# Substitutions in a nanobody designed against an Actinomycetota calcium-binding protein

The target is a calcium-binding protein from Actinomycetota, possibly a single domain of it.

Target sequence: MHSDDDLDELIERIAVDAYGDEGYWCFLQAIENETTSPIPATLVGVPVHLTGIDFDGDERRGLVANVERDGHATTISILDIALPDPQQTTAHVIAAYQRWLGLT

Starting nanobody (VHH), numbered sequentially like the target: QVQLAESGGGLVQPGGSLRLSCSASGGDGIFNMMGWYRQAPGKQRELVASISNGWTVTTNYADSVKGRFTISRDNVEKRVYLEMNNLKPEDTAVYYCNAFQDFRMYWGQGTQVTVSS

This is the structural model for those sequences.
Amino acid sequence: MHSDDDLDELIERIAVDAYGDEGYWCFLQAIENETTSPIPATLVGVPVHLTGIDFDGDERRGLVANVERDGHATTISILDIALPDPQQTTAHVIAAYQRWLGLT
Amino acid sequence: QVQLAESGGGLVQPGGSLRLSCSASGGDGIFNMMGWYRQAPGKQRELVASISNGWTVTTNYADSVKGRFTISRDNVEKRVYLEMNNLKPEDTAVYYCNAFQDFRMYWGQGTQVTVSS
């Protein structure tokens, strides 16, 4: 239920004029504002908990997610996780982030 | 309106140490991120170190400075520091303090660090 127009409006609220890695910090804040850690997610169908989100300055990796299962933690691109409800606000902001990456 | 002021730059010999300091004024409470970027002549500005307040407090360092540089922050005084040890000529750059709050990035004017014999 997220049209391209809806995503473009969200991108403009989050990151209009962001240059270099500034847009990554903007989307990091937007995702964190809509999310209470930890939350359930899946990684390629495997249940995990999303415990953190970060940007370490590497634009090639972009935003990363810290995920945990049974006491074992790993870090992956935030685009590799799936949320249980794709209509939730967090999923909407991640979709805007993915679209923003295609524009830059 | 946020304003940032850096200090502590200068000329130092290879192997030496410097401590950069940055103070912030303005803003609404604690910054989501404070950090240091640097720009050497002919190169793009790069992140050196950051400390952020998200779901957890997180620090990040560029690979080239890990083990030599340490970032720290005083949230009460709104200051961020960069302790730079074992400096090398390739660390020569203008170092910029920055802070992020409410979807905006703020920058200081920069302080020159020169590592040369």
């Amino acid at each position: 239920m997220h049209s391209d127009d809806d995503l473009d409006e969200l991108i403009e609220r989050i990151a209009v004029d962001a240059y270099g890695d500034e847009g990554y910090w903007c989307f990091l804040q937007a995702i964190e504002n809509e999310t209470t850690s930890p939350i359930p997610a899946t990684l390629v169908g495997v249940p995990v908990h999303l415990t953190g989100i970060d940007f370490d300055g590497d634009e090639r990796r972009g935003l990363v997610a810290n995920v945990e299962r049974d006491g074992h933690a790993t870090t992956i691109s935030i685009l590799d996780i799936a949320l249980p409800d794709p209509q939730q606000t967090t999923a909407h902001v991640i979709a805007a982030y993915q679209r923003w990456l295609g524009l830059t | 309106q946020v304003q940032l002021a850096e200090s502590g730059g200068g000329l130092v010999q290879p192997g030496g140490s410097l401590r950069l300091s940055c103070s912030a004024s303005g803003g609404d409470g604690i910054f989501n991120m404070m950090g240091w970027y640097r720009q050497a002549p002919g190169k793009q500005r790069e992140l050196v170190a950051s400390i952020s307040n998200g779901w957890t407090v997180t620090t990040n360092y560029a690979d080239s400075v890990k083990g030599r540089f340490t970032i720290s922050r005083d949230n009460v005084e709104k200051r961020v520091y960069l302790e730079m040890n074992n400096l090398k000529p390739e660390d020569t750059a203008v170092y910029y303090c920055n802070a992020f709050q409410d979807f905006r990035m703020y920058w200081g004017q920069g302080t020159q660090v020169t590592v040369s014999s």

All structures and effects described here are computed, and none has been confirmed by experiment.

## 1. T58Y

Binder Thr58, in CDR2, only grazes target Asp54. Replacing it with tyrosine has a strongly negative predicted effect. The variant has no reliable binding pose, so there are no new contacts to read, but the ring may be too bulky beside this target strand. The starting design remains the parent sequence.

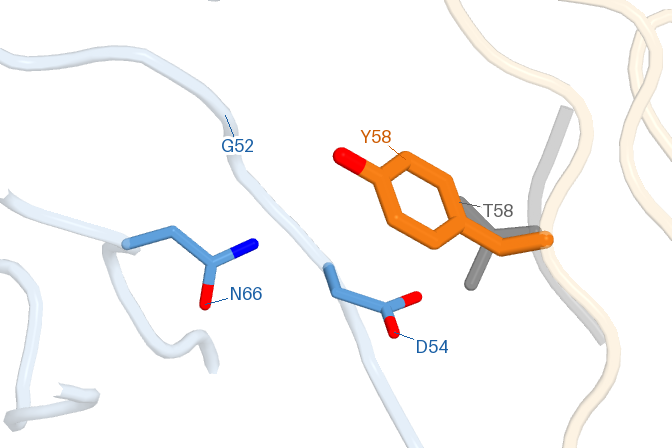
T58Y laid onto the parent's pose near target Gly52, Asp54 and Asn66, with the old side chain gray, the new one orange and target residues blue. Each close-up shows one of several predicted models, with close polar atoms joined by dashes; the text follows the consensus of the predictions, so the two can differ.

## 2. W55Q and F103W

Binder Trp55, in CDR2, rests against target Glu32, Thr35, Ser37 and the Leu50 to Ile53 strand. Binder Phe103, in CDR3, contacts the helical target residues Ile14, Cys26, Gln29 and Ala30.

The pair is predicted to diminish binding sharply and is dropped. No dependable pose emerges. Losing the broad indole at 55, crowding position 103, or both could be responsible.

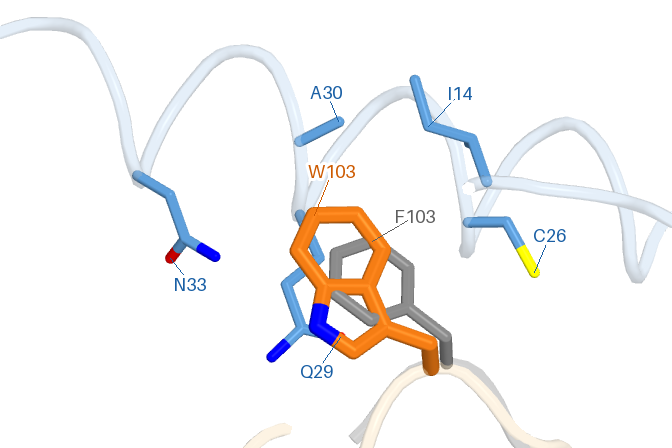
F103W laid onto the parent's pose, with target Ile14, Cys26, Gln29, Ala30 and Asn33.

## 3. M33W

In CDR1, binder Met33 lies against target Trp25. With tryptophan in its place, the modelled interface deteriorates severely, and the parent sequence stays. The nanobody cannot be placed with confidence, perhaps because a rigid indole does not fit where flexible methionine does.

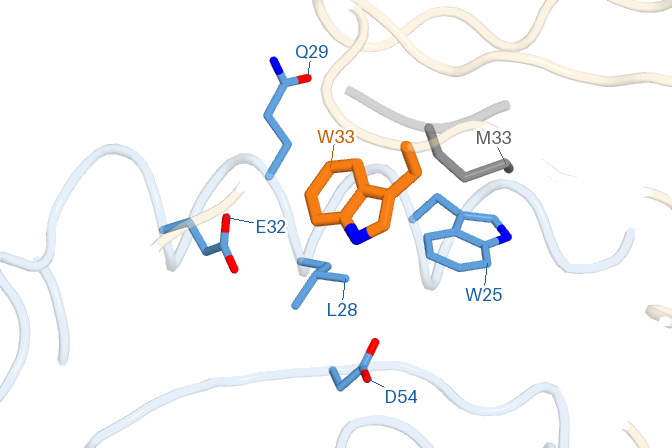
M33W with target Trp25, Leu28, Gln29, Glu32 and Asp54.

## 4. F103Y

This substitution adds a hydroxyl to binder Phe103, whose ring meets target Ile14, Cys26, Gln29 and Ala30. The predicted effect is positive, and the variant becomes the parent sequence.

Tyr103 gives up Ile14 but keeps the other packing and its backbone hydrogen bond to Gln29, while adding a hydrogen bond to target Asn33. Tyrosine probably suits the site because it preserves the ring and reaches a polar partner. Elsewhere, binder Leu47 meets target Gly57, and the backbone of binder Met105 bonds to target Glu22.

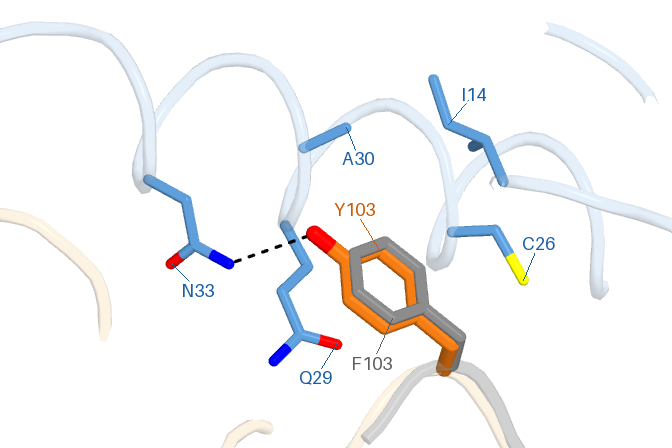
F103Y with target Ile14, Cys26, Gln29, Ala30 and Asn33.

## 5. S52K

Binder Ser52, in CDR2, touches target Trp25. Lysine here is predicted to boost binding and is carried forward.

Lys52 lies along target Trp25, Leu28 and Asp54, forms a salt bridge with Glu32 and hydrogen-bonds to the Ile53 backbone. The likely advantage is that its hydrocarbon stem covers a nonpolar patch while its amine reaches an acidic one. Binder Asn32 also bonds to target Gln29, and binder Leu47 gains contact with target Asp56.

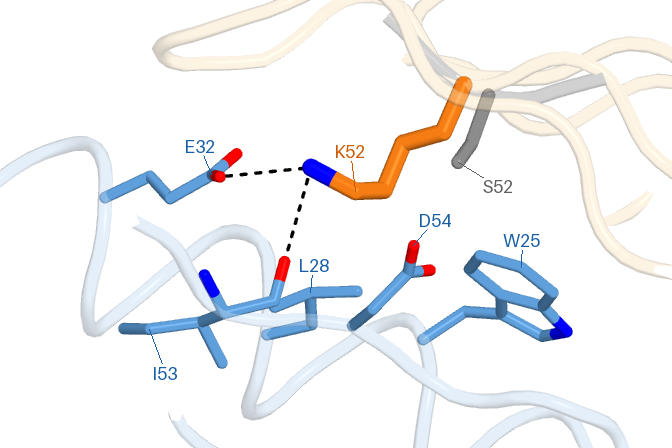
S52K with target Trp25, Leu28, Glu32, Ile53 and Asp54.

## 6. W55V

Binder Trp55 now spans target Glu32, Thr35 to Ser37, Ile39 and Leu50 to Ile53, with a hydrogen bond to the Thr35 backbone. When valine replaces it, the modelled interface deteriorates, so tryptophan stays.

Val55 makes no consistent contact, and binder Lys52 loses its hold on target Trp25 and the Ile53 backbone. A small hydrophobic group seems unable to bridge the target's loop and strand.

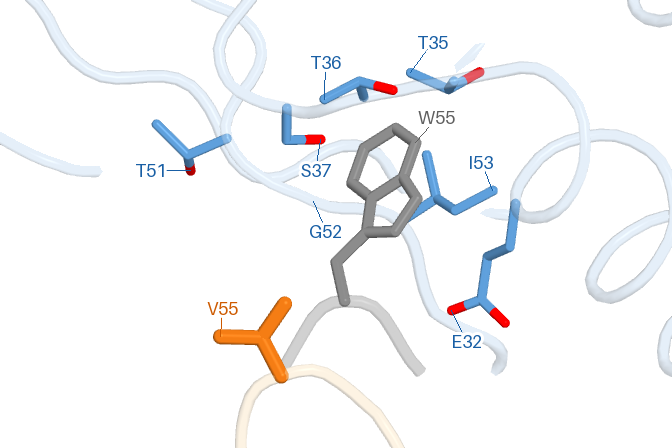
W55V with target Glu32, Thr35, Thr36, Ser37, Thr51, Gly52 and Ile53.

## 7. G54L and D102G

Binder Gly54, in CDR2, brushes target Glu32, and binder Asp102, in CDR3, brushes target Gln29. The predicted effect of changing both is strongly negative, and neither substitution is kept.

Leu54 only skims target Glu32 and Asn33, while the Gly102 backbone bonds to Gln29. The pose shifts, and framework Tyr37 of the binder leaves target Asp21 for Glu22. Removing one glycine and adding another may alter the loops' shapes, though their effects cannot be separated.

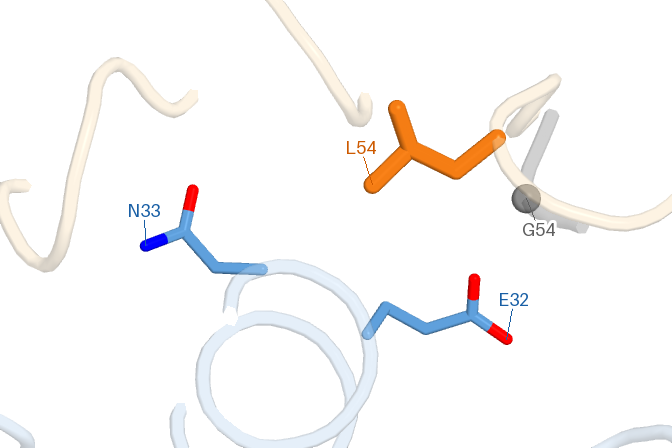
G54L with target Glu32 and Asn33.

## 8. Y103H

Binder Tyr103 in this parent sequence covers target Ile14, Cys26, Gln29 and Ala30, and hydrogen-bonds to Gln29 and Asn33. Histidine is predicted to diminish binding and is not adopted.

His103 touches Ile14 and Cys26 and bonds to the Ile14 backbone, but loses Gln29, Ala30 and Asn33. Binder Thr58 and Asn60 also lose their hydrogen bonds to target Asp54. The smaller, more polar ring apparently covers too little of the helix.

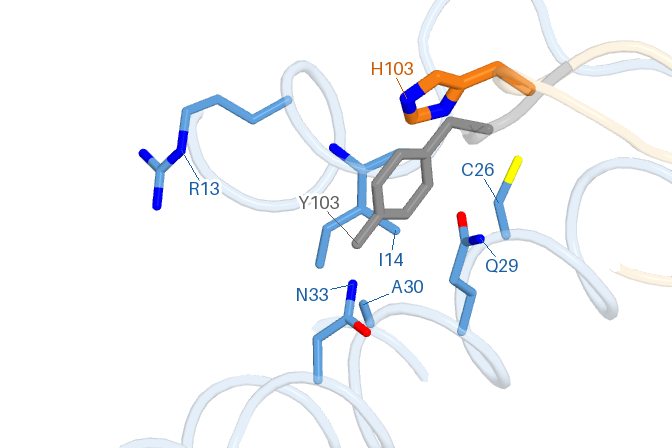
Y103H with target Arg13, Ile14, Cys26, Gln29, Ala30 and Asn33.

## 9. W55Y and D102S

This variant alters binder Trp55, which fills the space between the target's Thr35 loop and Leu50 strand, and binder Asp102, at the edge of target Gln29. The modelled interface deteriorates, leaving the parent sequence in place.

Tyr55 merely grazes target Thr51, and Ser102 is as peripheral as the aspartate. Binder Thr58 loses its bond to target Asp54. The lost indole packing is the likelier cause, in line with W55V, although the tyrosine is not tested alone.

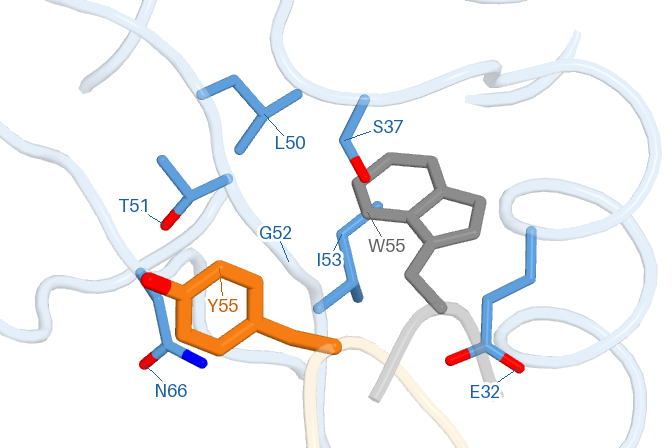
W55Y with target Glu32, Ser37, Leu50, Thr51, Gly52, Ile53 and Asn66.

## 10. D102R and Y103G

These substitutions reverse the charge of binder Asp102, beside target Gln29, and remove the binder ring that covers target Ile14, Cys26, Gln29 and Ala30. The predicted effect is negative, and both are discarded.

Arg102 finds no acidic partner, and Gly103 has only glancing contact with target Glu22, Cys26 and Gln29. Losing the ring and its Asn33 hydrogen bond plausibly explains the result, though arginine may contribute.

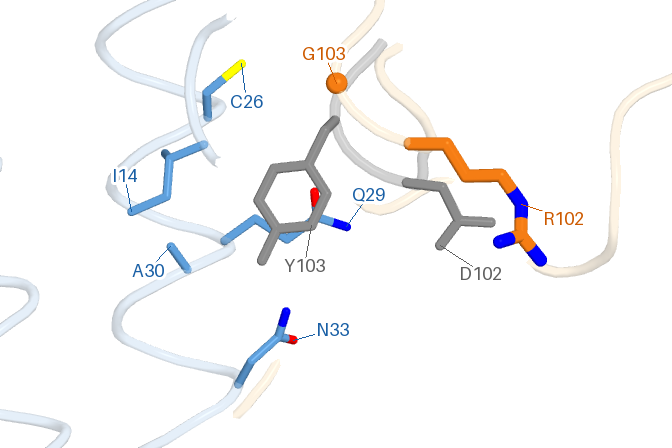
Y103G and D102R with target Ile14, Cys26, Gln29, Ala30 and Asn33.

## 11. F100Y

Binder Phe100, in CDR3, sits against target Trp25, Cys26 and Gln29. Adding a hydroxyl is predicted to diminish binding greatly, so phenylalanine remains.

Tyr100 keeps that packing and gains a hydrogen bond to Gln29, while binder Asn32 loses its own bond to that residue. This exchange does not account for so large an effect. The hydroxyl may be costly to bury here, but the contacts do not show it.

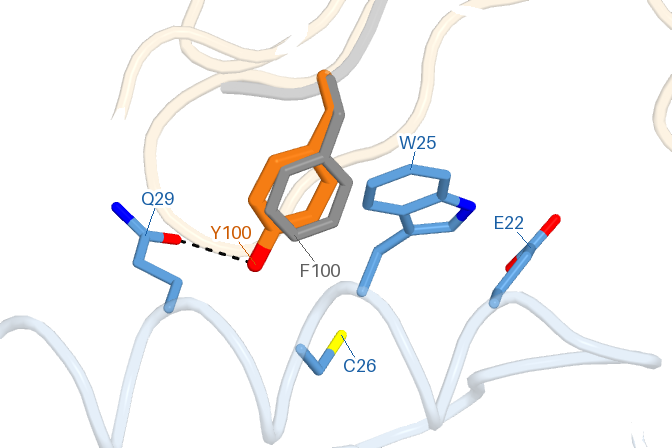
F100Y with target Glu22, Trp25, Cys26 and Gln29.

## 12. N32L and R104K

Binder Asn32, in CDR1, hydrogen-bonds to target Gln29, and binder Arg104, in CDR3, has only slight contact with target Glu22. With both substitutions the modelled interface improves, and this variant becomes the parent sequence.

Leu32 trades the hydrogen bond for packing against target Leu28 and Gln29, while Lys104 stays peripheral. Binder Tyr37 loses a hydrogen bond to target Trp25. Nonpolar coverage of the helix is a plausible source of the gain, but neither substitution is isolated.

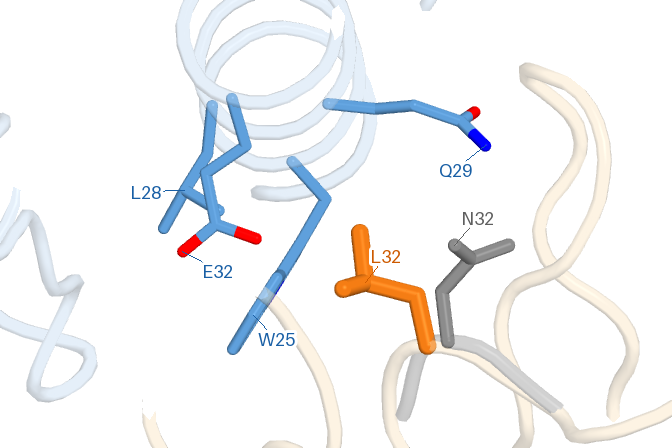
N32L with target Trp25, Leu28, Gln29 and Glu32.

## 13. T56N

Binder Thr56, in CDR2, skims target Glu32, Thr51 and Gly52. The predicted effect of asparagine is about neutral, and the parent sequence is retained.

Asn56 also comes near target Ile53 and Asn66 without engaging either firmly, and binder Trp55 loses contact with target Thr51. This rim position appears to accept either small polar residue.

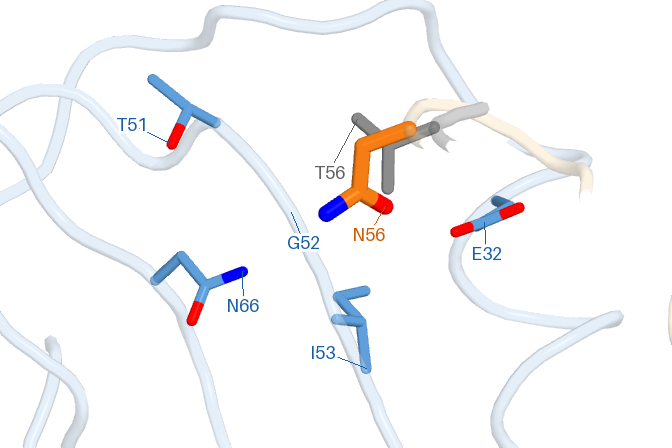
T56N with target Glu32, Thr51, Gly52, Ile53 and Asn66.

## 14. K52R and Q101Y

Binder Lys52 pairs with target Glu32 and contacts Trp25, Leu28, Ile53 and Asp54. Binder Gln101, in CDR3, just reaches target Gln29. Together the substitutions are predicted to diminish binding, and neither is carried forward.

Arg52 keeps lysine's contacts and adds a salt bridge to Asp54, while Tyr101 has no stable partner. The contacts leave the decline unexplained, and either substitution could be responsible.

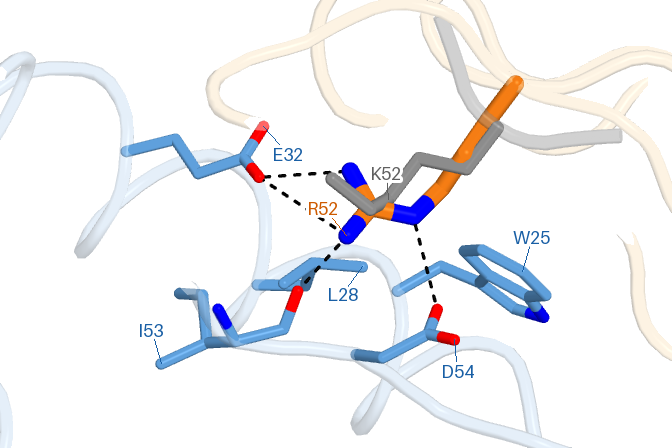
K52R with target Trp25, Leu28, Glu32, Ile53 and Asp54.

## 15. S50E and Y103D

Acidic residues replace binder Ser50, a CDR2 residue lightly touching target Trp25 and Phe55, and binder Tyr103, which extends from target Ile14 to Asn33. The modelled interface deteriorates, and the variant is set aside.

Glu50 packs against Trp25 but brings a negative charge close to target Asp54. Asp103 touches Cys26 and bonds to Gln29, losing Ile14, Ala30 and Asn33. Binder Tyr37, Leu47 and Phe100 also lose some packing. Charge repulsion and the missing ring may both contribute.

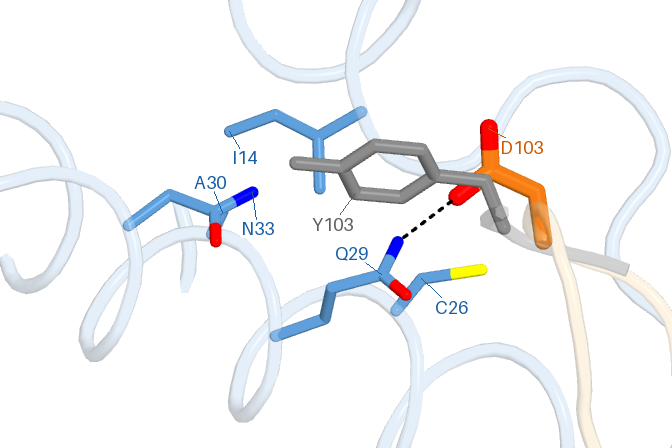
Y103D with target Ile14, Cys26, Gln29, Ala30 and Asn33.

## 16. M33V and S50M

Both binder positions border target Trp25, with Met33 resting on it and Ser50 grazing it. The predicted effect is negative, so the parent sequence stands.

Val33 and Met50 each contact Trp25, while binder Leu47 loses target Gly57. These contacts give no clear explanation, but more nonpolar contact at position 50 is not enough to make this pair favorable.

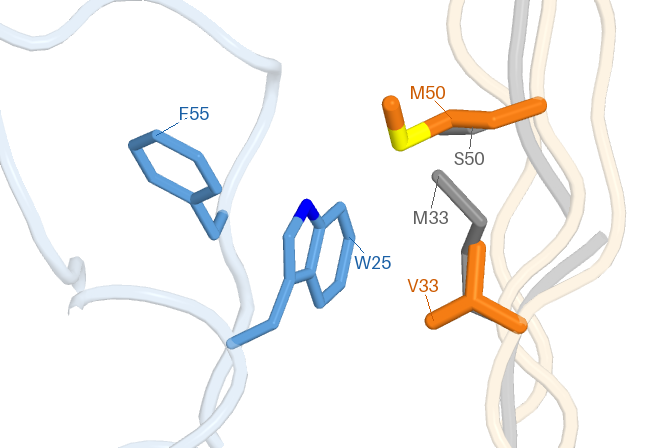
S50M and M33V with target Trp25 and Phe55.

## 17. L32I and Y103F

Binder Leu32 lies against target Leu28 and Gln29, and binder Tyr103 combines helix packing with a hydrogen bond to target Asn33. These conservative substitutions are predicted to diminish binding and are not kept.

Ile32 retains only Gln29, and Phe103 loses Ile14 and the Asn33 bond. The result agrees with the earlier gain from F103Y, though isoleucine's different branching may also matter.

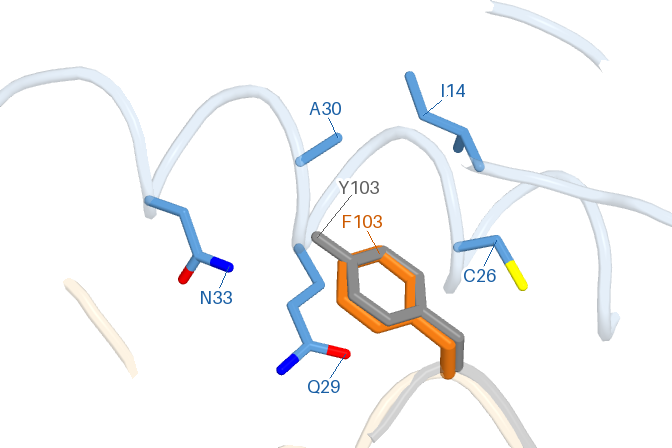
Y103F with target Ile14, Cys26, Gln29, Ala30 and Asn33.

## The resulting design

The best design is variant 12, carrying N32L, S52K, F103Y and R104K. It is predicted to bind far better than the starting nanobody, and its interface is modelled with confidence.

Final sequence: QVQLAESGGGLVQPGGSLRLSCSASGGDGIFLMMGWYRQAPGKQRELVASIKNGWTVTTNYADSVKGRFTISRDNVEKRVYLEMNNLKPEDTAVYYCNAFQDYKMYWGQGTQVTVSS

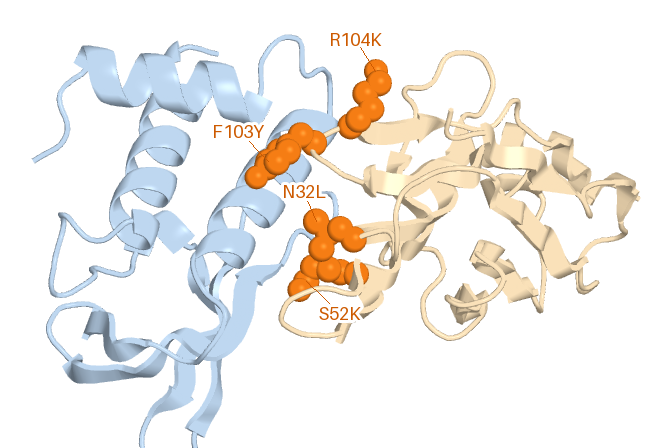
The final complex, with the target pale blue, the binder pale orange and the side chains that differ from the start as orange spheres.

## What the predictions favor for this target

The predictions favor aromatic and aliphatic coverage of the target helix bearing Trp25, Cys26, Leu28 and Gln29. On the binder, that means phenylalanine at 100, methionine at 33 and tyrosine at 103, whose hydroxyl can reach target Asn33. Leucine at 32 fits here too, although its gain comes together with R104K.

In CDR2, they favor tryptophan at 55 to bridge the target's Thr35 loop and Leu50 to Ile53 strand, and lysine at 52 to cross target Trp25 and Leu28 and pair with Glu32. Polar binder residues support these anchors: Tyr37 bonds to target Asp21, Thr58 and Asn60 to Asp54, and the Met105 backbone to Glu22. Binder position 56 tolerates asparagine, while 102 and 104 make little direct contact.

The predictions argue against large rings at binder positions 33 and 58, a hydroxyl on Phe100, and smaller residues at 55 or 103. On the weaker evidence of paired substitutions, they also disfavor replacing binder Gly54 with leucine or placing an acid near target Asp54. An added hydrogen bond or salt bridge does not by itself ensure better predicted binding.